# Antibody Fv design against a Carnobacterium DUF1033 domain-containing protein

Target sequence: MFQVIELQGEYEPWWFFDDWKEQISQIKTFEIFDEALIDYQKKFELLYNEFPSYQTKKQYLAAFWDDEQNEYCPECEDDIQLFHSVMLLKEYNVIE

Starting Fv, numbered sequentially along each chain: VH: QVQLLESGAELARPGASVKLSCKASGYTFNIYSDQWVRQRPGQGLEWIGAIYPHFGIIRYSQKFKGKATLTADTSSSTASMQLSSLASEDSAVYYCARYVRRAEYWGQGTSVTVSS VL: DIQMTQSPSSLSASLGGKVTITCKANQDVDIWLAWYQHKPGKGPRLLIYYTDKLESGISSRFSGSGSGRDYSFSISNLEPEDAATYYCLQSEYYPYTFGGGTKLEIK

Predicted structure:
């Protein structure tokens, strides 16, 4: 099973901190890799077209942001960078 | 400023092959797509296929599988389409399009004429 | 393959008027619907992407709307240079497919 995962949160998706699943906004699951890849490509392009900054890791991990669009963190008493991310995973593992 | 330059007009005999190219001037991008569209005389636009090097995606319309072969060389910003086993119905104007972020660029069109 | 039924196939309209062109898909294509202008001797020109987003440098006289399977494209305050053939393109599913086109004449 392949997962295409959209995330929004305080850090990029490739860190996989213990609470990383709290950033998930949508999961779509596919049996066929080719179908998952197309879904990933479309979600990637939406973010790529919307945000000025991006970074990719491995083949199918991507984070997008706008340096001028931050979220206030009351606990930090400061603005923090918000990331919009998409991943394609196999059995919830990074595809090498 | 990005411009797409397509290769020049082609005159070919039936059964031959031609290779059309589409080169972007200006920036080189590693995340982009290149797509091919044709228009036969008196007909509408037909989508041929697309290549997305970053994703490893190459797709063809069923009509053009076996007819068209798409390649791309990201380092030279050049995409190419080879048309094989040419027939008279392949006479058309062929356009390339390149998508980079929200920017879409179109070539001027390449005329292919197949005659005996 | 997704079939895009574009209507009408041709129309004639007066300067300063408004026209509306429709595309109907045989499956849901979500936001992945674009509108193109094509004039003889030139490459196609993107006008509307993601159903209703105006492409950079395109006049706000052009607009799009729709969802699911039913999409509309309109041109207001018609000008002589609007004479062209217009196409919808769906890009939700491979292969991408154009509508049959609408030839617009300005009288």
């Amino acid at each position: 099973m392949f997962q295409v995962i959209e995330l929004q949160g305080e850090y990029e998706p490739w860190w996989f901190f213990d609470d990383w699943k709290e950033q998930i906004s949508q999961i779509k699951t596919f049996e066929i890799f080719d179908e998952a890849l197309i879904d990933y490509q479309k979600k990637f392009e939406l973010l790529y077209n919307e945000f000025p900054s991006y970074q990719t890791k491995k083949q199918y991990l991507a984070a997008f942001w706008d340096d001028e669009q931050n979220e206030y963190c009351p606990e930090c008493e400061d603005d923090i960078q918000l990331f919009h991310s998409v991943m394609l995973l196999k059995e919830y593992n990074v595809i090498e | 400023q990005v411009q797409l330059l397509e290769s020049g007009a082609e005159l070919a005999r039936p059964g031959a092959s031609v290779k059309l190219s589409c080169k972007a001037s200006g920036y080189t991008f590693n995340i982009y797509s290149d797509q091919w569209v044709r228009q036969r005389p008196g007909q509408g636009l037909e989508w041929i296929g697309a290549i997305y090097p970053h994703f490893g995606i190459i797709r063809y319309s069923q009509k053009f599988k076996g007819k068209a072969t798409l390649t791309a060389d990201t380092s030279s910003s050049t995409a190419s389409m080879q048309l094989s086993s040419l027939a008279s119905e392949d006479s058309a104007v062929y356009y390339c399009a390149r998508y980079v972020r929200r920017a879409e660029y179109w070539g001027q069109g390449t005329s292919v004429t197949v005659s005996s | 393959d997704i079939q895009m039924t574009q209507s009408p196939s041709s129309l004639s309209a007066s300067l300063g008027g408004k026209v509306t062109i429709t595309c109907k898909a045989n499956q849901d294509v979500d936001i992945w619907l674009a509108w193109y202008q094509h004039k003889p001797g030139k490459g196609p020109r993107l006008l509307i992407y993601y159903t209703d987003k105006l492409e950079s440098g395109i006049s706000s006289r052009f607009s799009g709307s729709g969802s699911g399977r039913d999409y509309s494209f309109s041109i207001s305050n018609l000008e002589p240079e609007d004479a062209a053939t217009y196409y919808c393109l769906q890009s939700e599913y491979y292969p991408y497919t154009f509508g049959g086109g609408t030839k617009l004449e300005i009288k």

All structures and binding effects here are computational predictions, with no experimental measurements behind them.

## Step 1

With the starting Fv as template, VH I31Y and F55Y plus VL I31W and E92Q underperform heavily in silico. In the template, VH I31 rests against target F44, Y48 and Y54, and VH F55 against target Y40, Q41 and F44. The two VL residues only graze the target. The variant cannot be placed reliably, so its contacts are unknown, but added bulk and hydroxyls may crowd this aromatic patch.

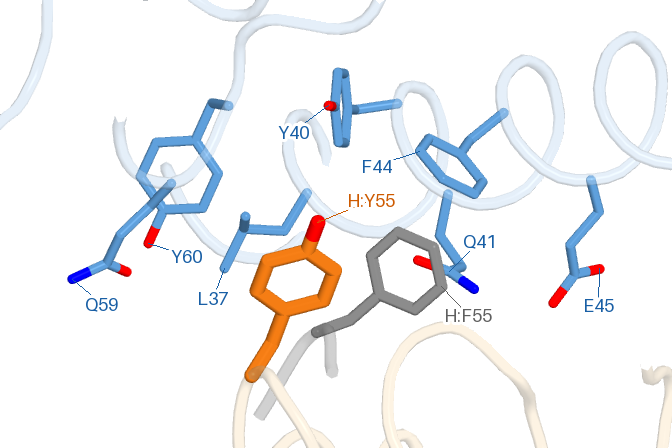
VH F55Y near target Y40, Q41 and F44, with the old side chain gray, the new one orange and target residues blue. Dashes in these pictures mark polar contacts in a single prediction; the description keeps to bonds found in a majority of the models.

## Step 2

Predicted affinity falls sharply with VH F55T, VH R59K and VL Y50V. VH R59 forms a salt bridge with target D34, while VL Y50 lies against target L46 and hydrogen-bonds to target N49. No dependable pose emerges. Lysine keeps the charge, but the small threonine and valine probably cannot cover what the two rings did.

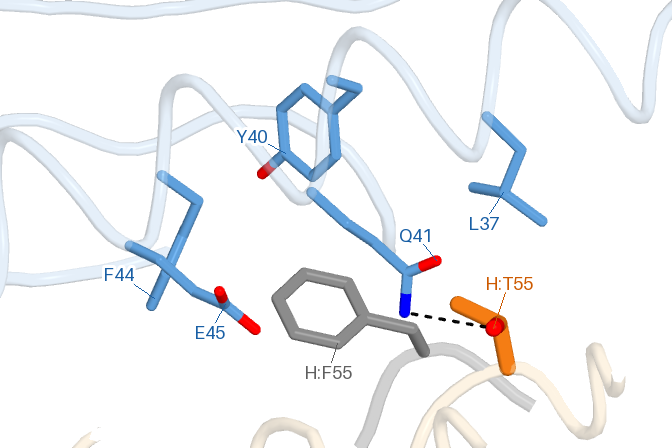
VH F55T beside target Y40, Q41 and F44.

## Step 3

VH I31N, VH R102Y and VL Y50I send computed binding far down. VH R102, in CDR-H3, leans on target N49 and hydrogen-bonds to it through its own backbone. The new binding mode is uncertain. Plausibly, asparagine is too polar for the aromatic patch, and isoleucine cannot replace the VL Y50 hydrogen bond.

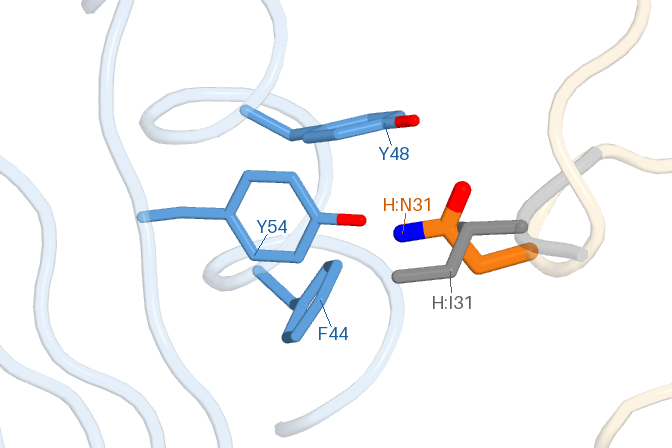
VH I31N, overlaid on the template pose, with target F44, Y48 and Y54.

## Step 4

For VH Y52R with VL E92K and Y94L, predicted affinity is much lower. In the template, VH Y52 touches target Q41, VL Y94 covers target I38, and VL E92 brushes target K42. Without a reliable pose the cause is open, though lysine at VL 92 could repel target K42.

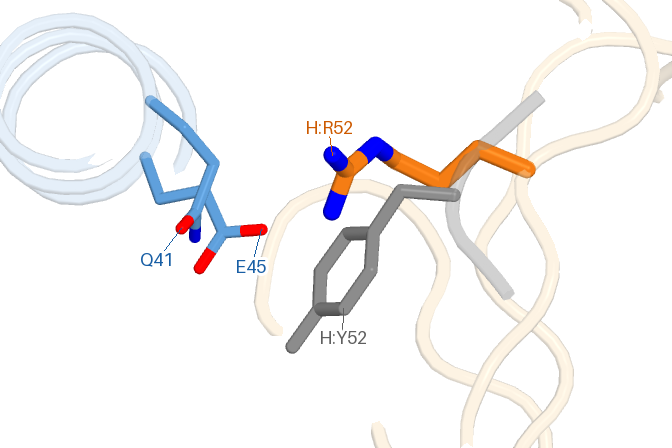
VH Y52R, overlaid on the template pose, near target Q41 and E45.

## Step 5

VL I31V, Y50S and E92Q together decrease predicted affinity, and the pose is again unresolved. VL I31 and E92 make only glancing contacts, which makes VL 50 the likeliest cause. Serine retains a hydroxyl but is probably too short to reach target N49 or cover target L46.

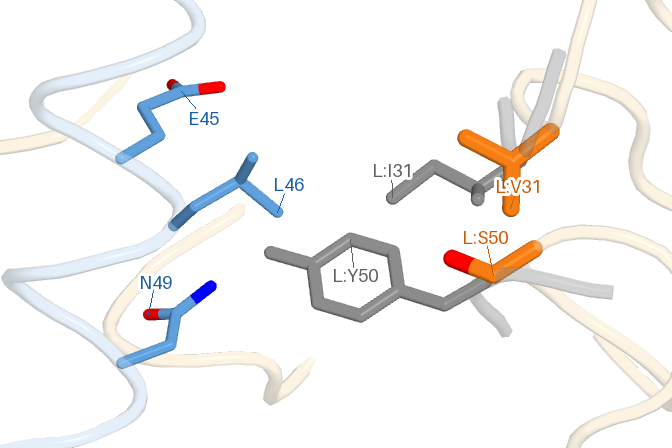
VL Y50S and I31V near target E45, L46 and N49.

## Step 6

The combination of VH I31R, VH R101W and VL Y50W underperforms by a wide margin in silico. VH R101 lies along target Y48 and hydrogen-bonds to the backbone of target Y48, F51 and P52, where a helix gives way to a loop. The variant has no trustworthy pose. A charge in the aromatic patch and two bulky indoles may be more than the site accommodates.

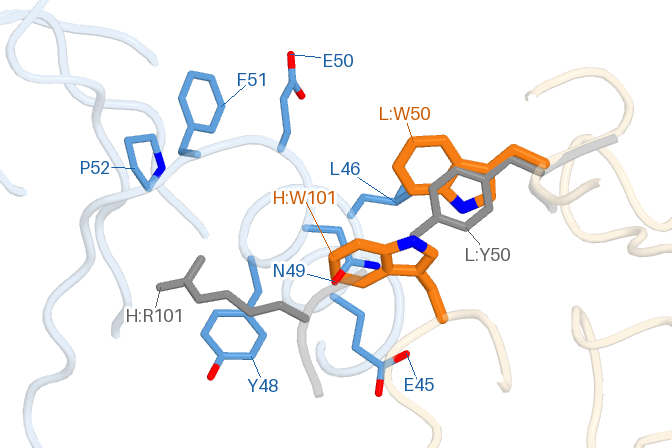
VH R101W and VL Y50W, overlaid on the template pose, near target L46, Y48, N49, F51 and P52.

## Step 7

Computed binding goes down with VH R59N, VH R101V and VL W32Y. The pose is uncertain, but asparagine cannot form the salt bridge to target D34, and valine has no side-chain donor for the target backbone. Tyrosine also offers less surface than VL W32, which covers target K42 and L46.

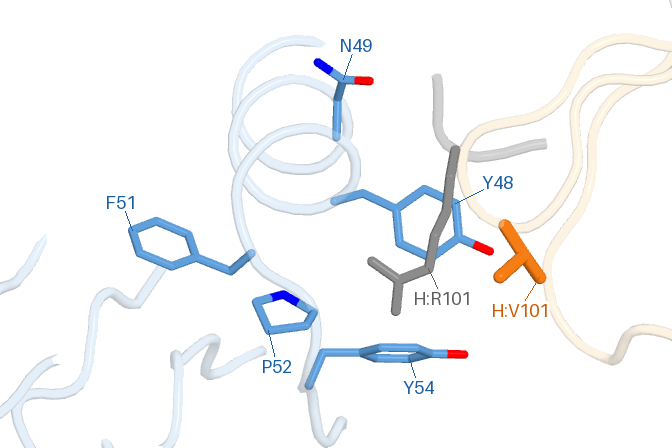
VH R101V near target Y48, F51 and P52.

## Step 8

Predicted affinity rises with VH Y52L, Y99W and R101K, and this variant becomes the template. VH L52 preserves the contact with target Q41. VH W99 just reaches target E45 and N49, where the tyrosine had no steady contact. VH K101 still lies along target Y48 and bonds to the backbone of target Y48 and F51, giving up P52.

Elsewhere, VH H54 now meets target F44, and VL Y50 gains a hydrogen bond to target E45. The benefit may come from closer seating of the loops, though no single mutation can be credited.

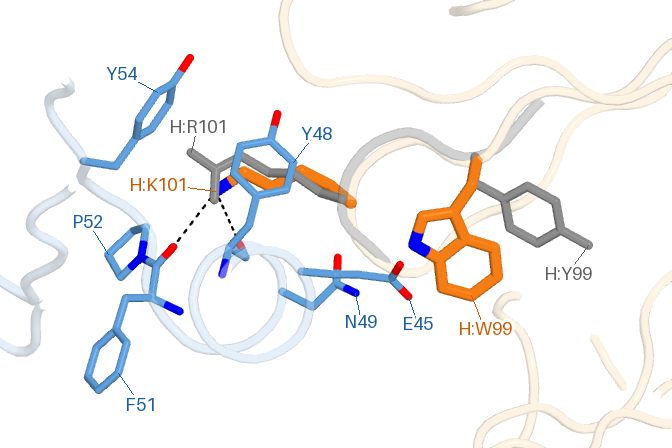
VH R101K and Y99W near target E45, Y48, N49 and F51.

## Step 9

With VH K101W, VL Y50H and VL E92Y, predicted affinity is lower. VH W101 keeps both hydrogen bonds to the target backbone and adds contact with target P52. However, VL H50 loses the bonds to target E45 and N49 and only skims target L46. VL Y92 forfeits the salt bridge and backbone hydrogen bond that E92 makes with target K42 in this template. These VL losses seem to outweigh a new bond from VL Y96 to target K42.

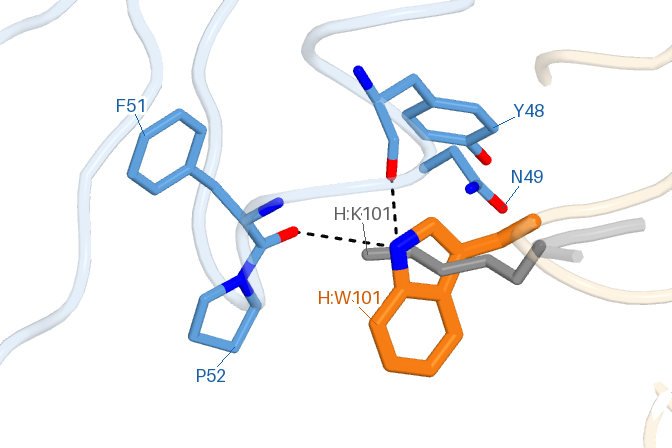
VH K101W near target Y48, F51 and P52.

## Step 10

VH F29D, I31V and V100I with VL Y94F increase predicted affinity greatly, and all four carry into the new template. VH F29 had no steady contact, whereas D29 hydrogen-bonds to target Y48 and Y54. A carboxylate is a good acceptor for tyrosine hydroxyls, making this the most plausible source of the gain, although it is not tested alone.

VH V31 still touches target F44, Y48 and Y54, and VL F94 still covers target I38. VH 100 makes no lasting contact before or after, and the bond from the VH R102 backbone to target N49 disappears.

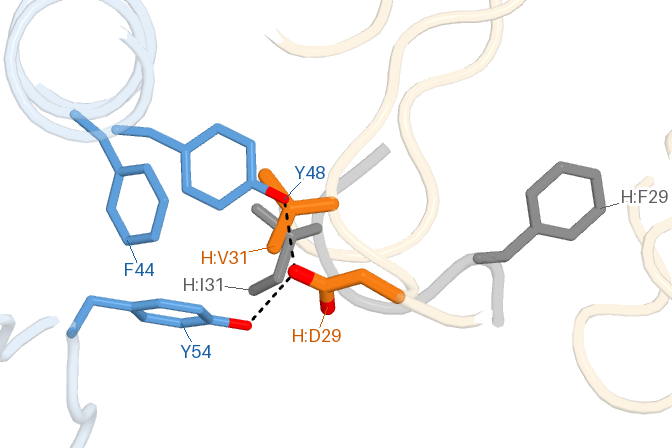
VH I31V and F29D with target F44, Y48 and Y54.

## Step 11

Predicted affinity falls steeply for VH D29L, V31Q and R59Y with VL F94I. No pose is reliable. Leucine cannot accept hydrogen bonds from the target tyrosines, and tyrosine lacks the charge to pair with target D34. Glutamine may also be too long and polar for the space VH V31 fills.

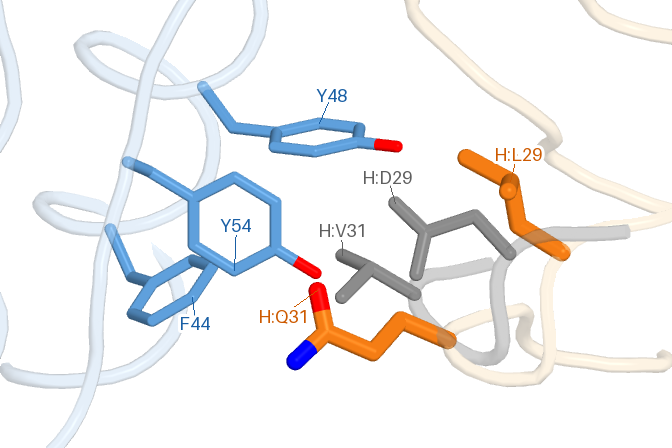
VH V31Q and D29L, overlaid on the template pose, with target F44, Y48 and Y54.

## Step 12

VH D29E with VL Y93R and F94G underperforms the template in silico. VH E29 keeps the bond to target Y48 but not to Y54, suggesting that the shorter aspartate is better placed to bridge both. VL G94 leaves target I38 uncovered, while VL 93 only grazes target K42 as either residue.

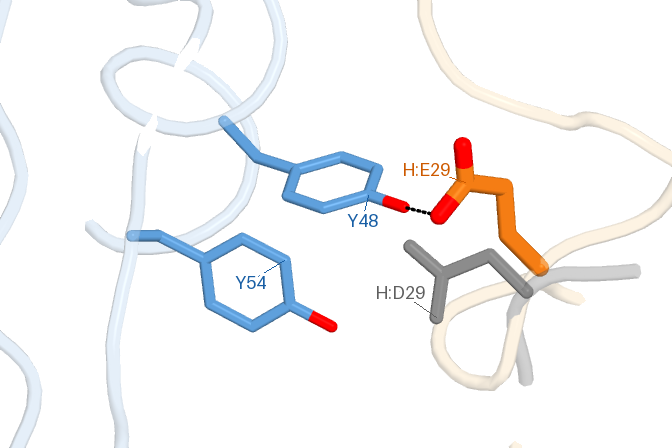
VH D29E with target Y48 and Y54.

## Step 13

Computed binding goes down markedly with VH L52Y, W99F and K101R. VH Y52 still touches target Q41. VH R101 adds a backbone bond to target P52 and contacts with target P52 and Y54, and VH D29 also settles against target Y54.

The losses center on target E45. In this template VH W99 rests on it and hydrogen-bonds to it, but F99, lacking the indole NH, loses contact. The VL Y50 bond to target E45 also goes. Engaging this glutamate appears to matter more than the added contacts.

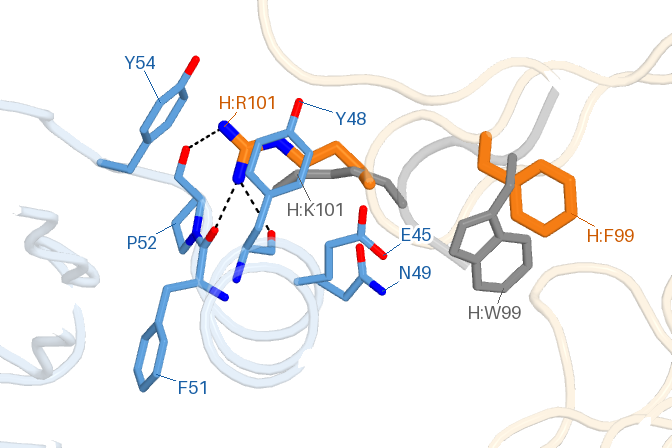
VH K101R and W99F near target E45, Y48, F51, P52 and Y54.

## Step 14

Under VH Y27F, H54T and R102K, predicted affinity decreases. Removing the VH Y27 hydroxyl eliminates its hydrogen bond to target Y48, and VH T54 no longer reaches target F44. VH K102 stays against target N49 but lacks the bond that R102 now makes to that residue's backbone. Each mutation costs a contact, so all may contribute.

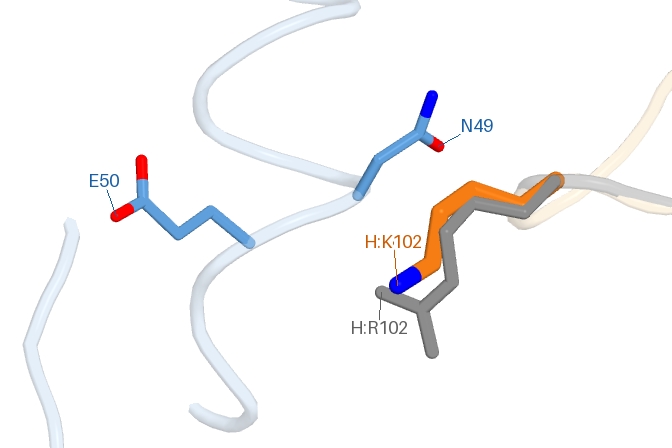
VH R102K near target N49 and E50.

## Step 15

VH L52A with VL S91K, Y93R and F94Y gives a far lower predicted affinity. VH A52 nearly loses target Q41, and VL K91 and R93 place positive charges near target K42 while only brushing it. VL Y94 keeps target I38 and adds a hydrogen bond to target Q41.

Farther away, VH D29, H54 and R102 gain contacts with target Y54, T56 and N49, respectively. Yet VH W99 stops resting on target E45, and VH K101 loses both bonds to the target backbone. Charge repulsion or the cavity at VH 52 may be shifting the Fv.

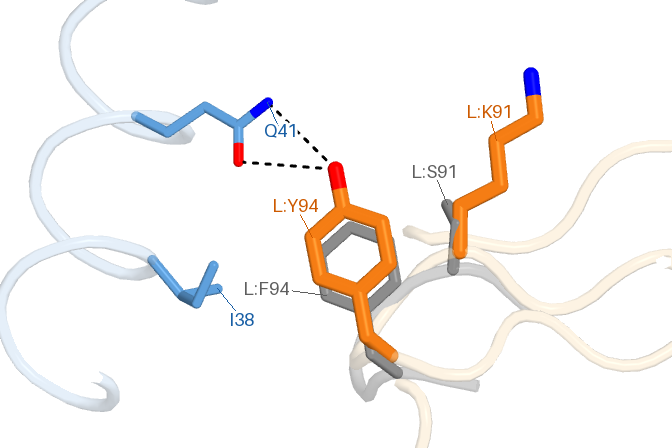
VL F94Y and S91K with target I38 and Q41.

## Step 16

Predicted affinity falls a long way with VH I57V and R102L plus VL Y50H and F94R. The variant has no dependable pose. Valine trims VH I57, which spans target L37 and Q41, and arginine brings a charge to the hydrophobic target I38. The other two mutations probably sacrifice hydrogen bonds around target E45 and N49.

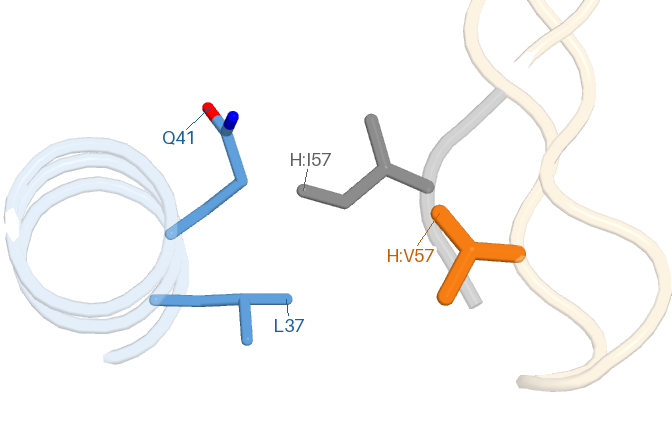
VH I57V, overlaid on the template pose, with target L37 and Q41.

## Step 17

VH D29F, VH F55G and VL E92S underperform severely in silico. The pose is unresolved, but the mutations remove the acceptor for target Y48 and Y54, the ring against target Y40, Q41 and F44, and the charge paired with target K42.

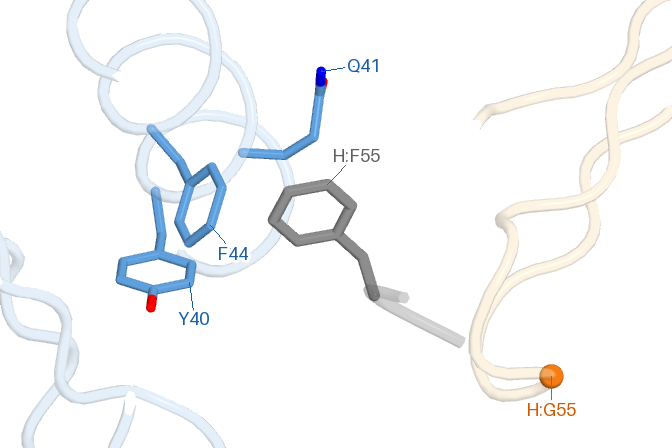
VH F55G, overlaid on the template pose, with target Y40, Q41 and F44.

## Final design

The step 10 template is the best overall, with a confidently modelled interface and much higher predicted affinity than the starting Fv. It carries VH F29D, I31V, Y52L, Y99W, V100I and R101K, and VL Y94F.

Final sequence: VH: QVQLLESGAELARPGASVKLSCKASGYTDNVYSDQWVRQRPGQGLEWIGAILPHFGIIRYSQKFKGKATLTADTSSSTASMQLSSLASEDSAVYYCARWIKRAEYWGQGTSVTVSS VL: DIQMTQSPSSLSASLGGKVTITCKANQDVDIWLAWYQHKPGKGPRLLIYYTDKLESGISSRFSGSGSGRDYSFSISNLEPEDAATYYCLQSEYFPYTFGGGTKLEIK

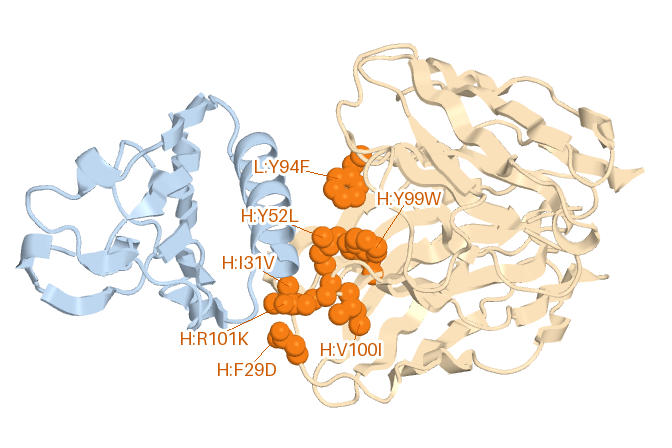
The final complex, with the target pale blue, the binder pale orange and side chains that differ from the start as orange spheres.

## What the predictions favor

Because mutations always come in groups, these preferences are inferences. The Fv mainly engages the target helix running from D34 to E50, where the predictions favor nonpolar cover with well-placed polar partners. Target F44, Y48 and Y54 suit a compact aliphatic residue at VH 31, with aspartate at VH 29 and tyrosine at VH 27 supplying hydrogen bonds. VH H54, F55, L52 and I57 cover the stretch from target L37 to F44, and an aromatic ring at VL 94 suits target I38.

Target E45 and N49 favor hydrogen bonds from VH W99, VH R102 and VL Y50, while VL W32 and Y50 cover target L46. VH 101 suits a long donor such as lysine, reaching the backbone at the helix end. Opposite charges pair VH R59 with target D34 and VL E92 with target K42.

The predictions argue against bulky or polar residues at VH 31, replacing VH F55 or VL Y50, shrinking the contacts at VH 52 or VL 94, adding positive charge near target K42, and giving up the hydrogen bonds to target E45.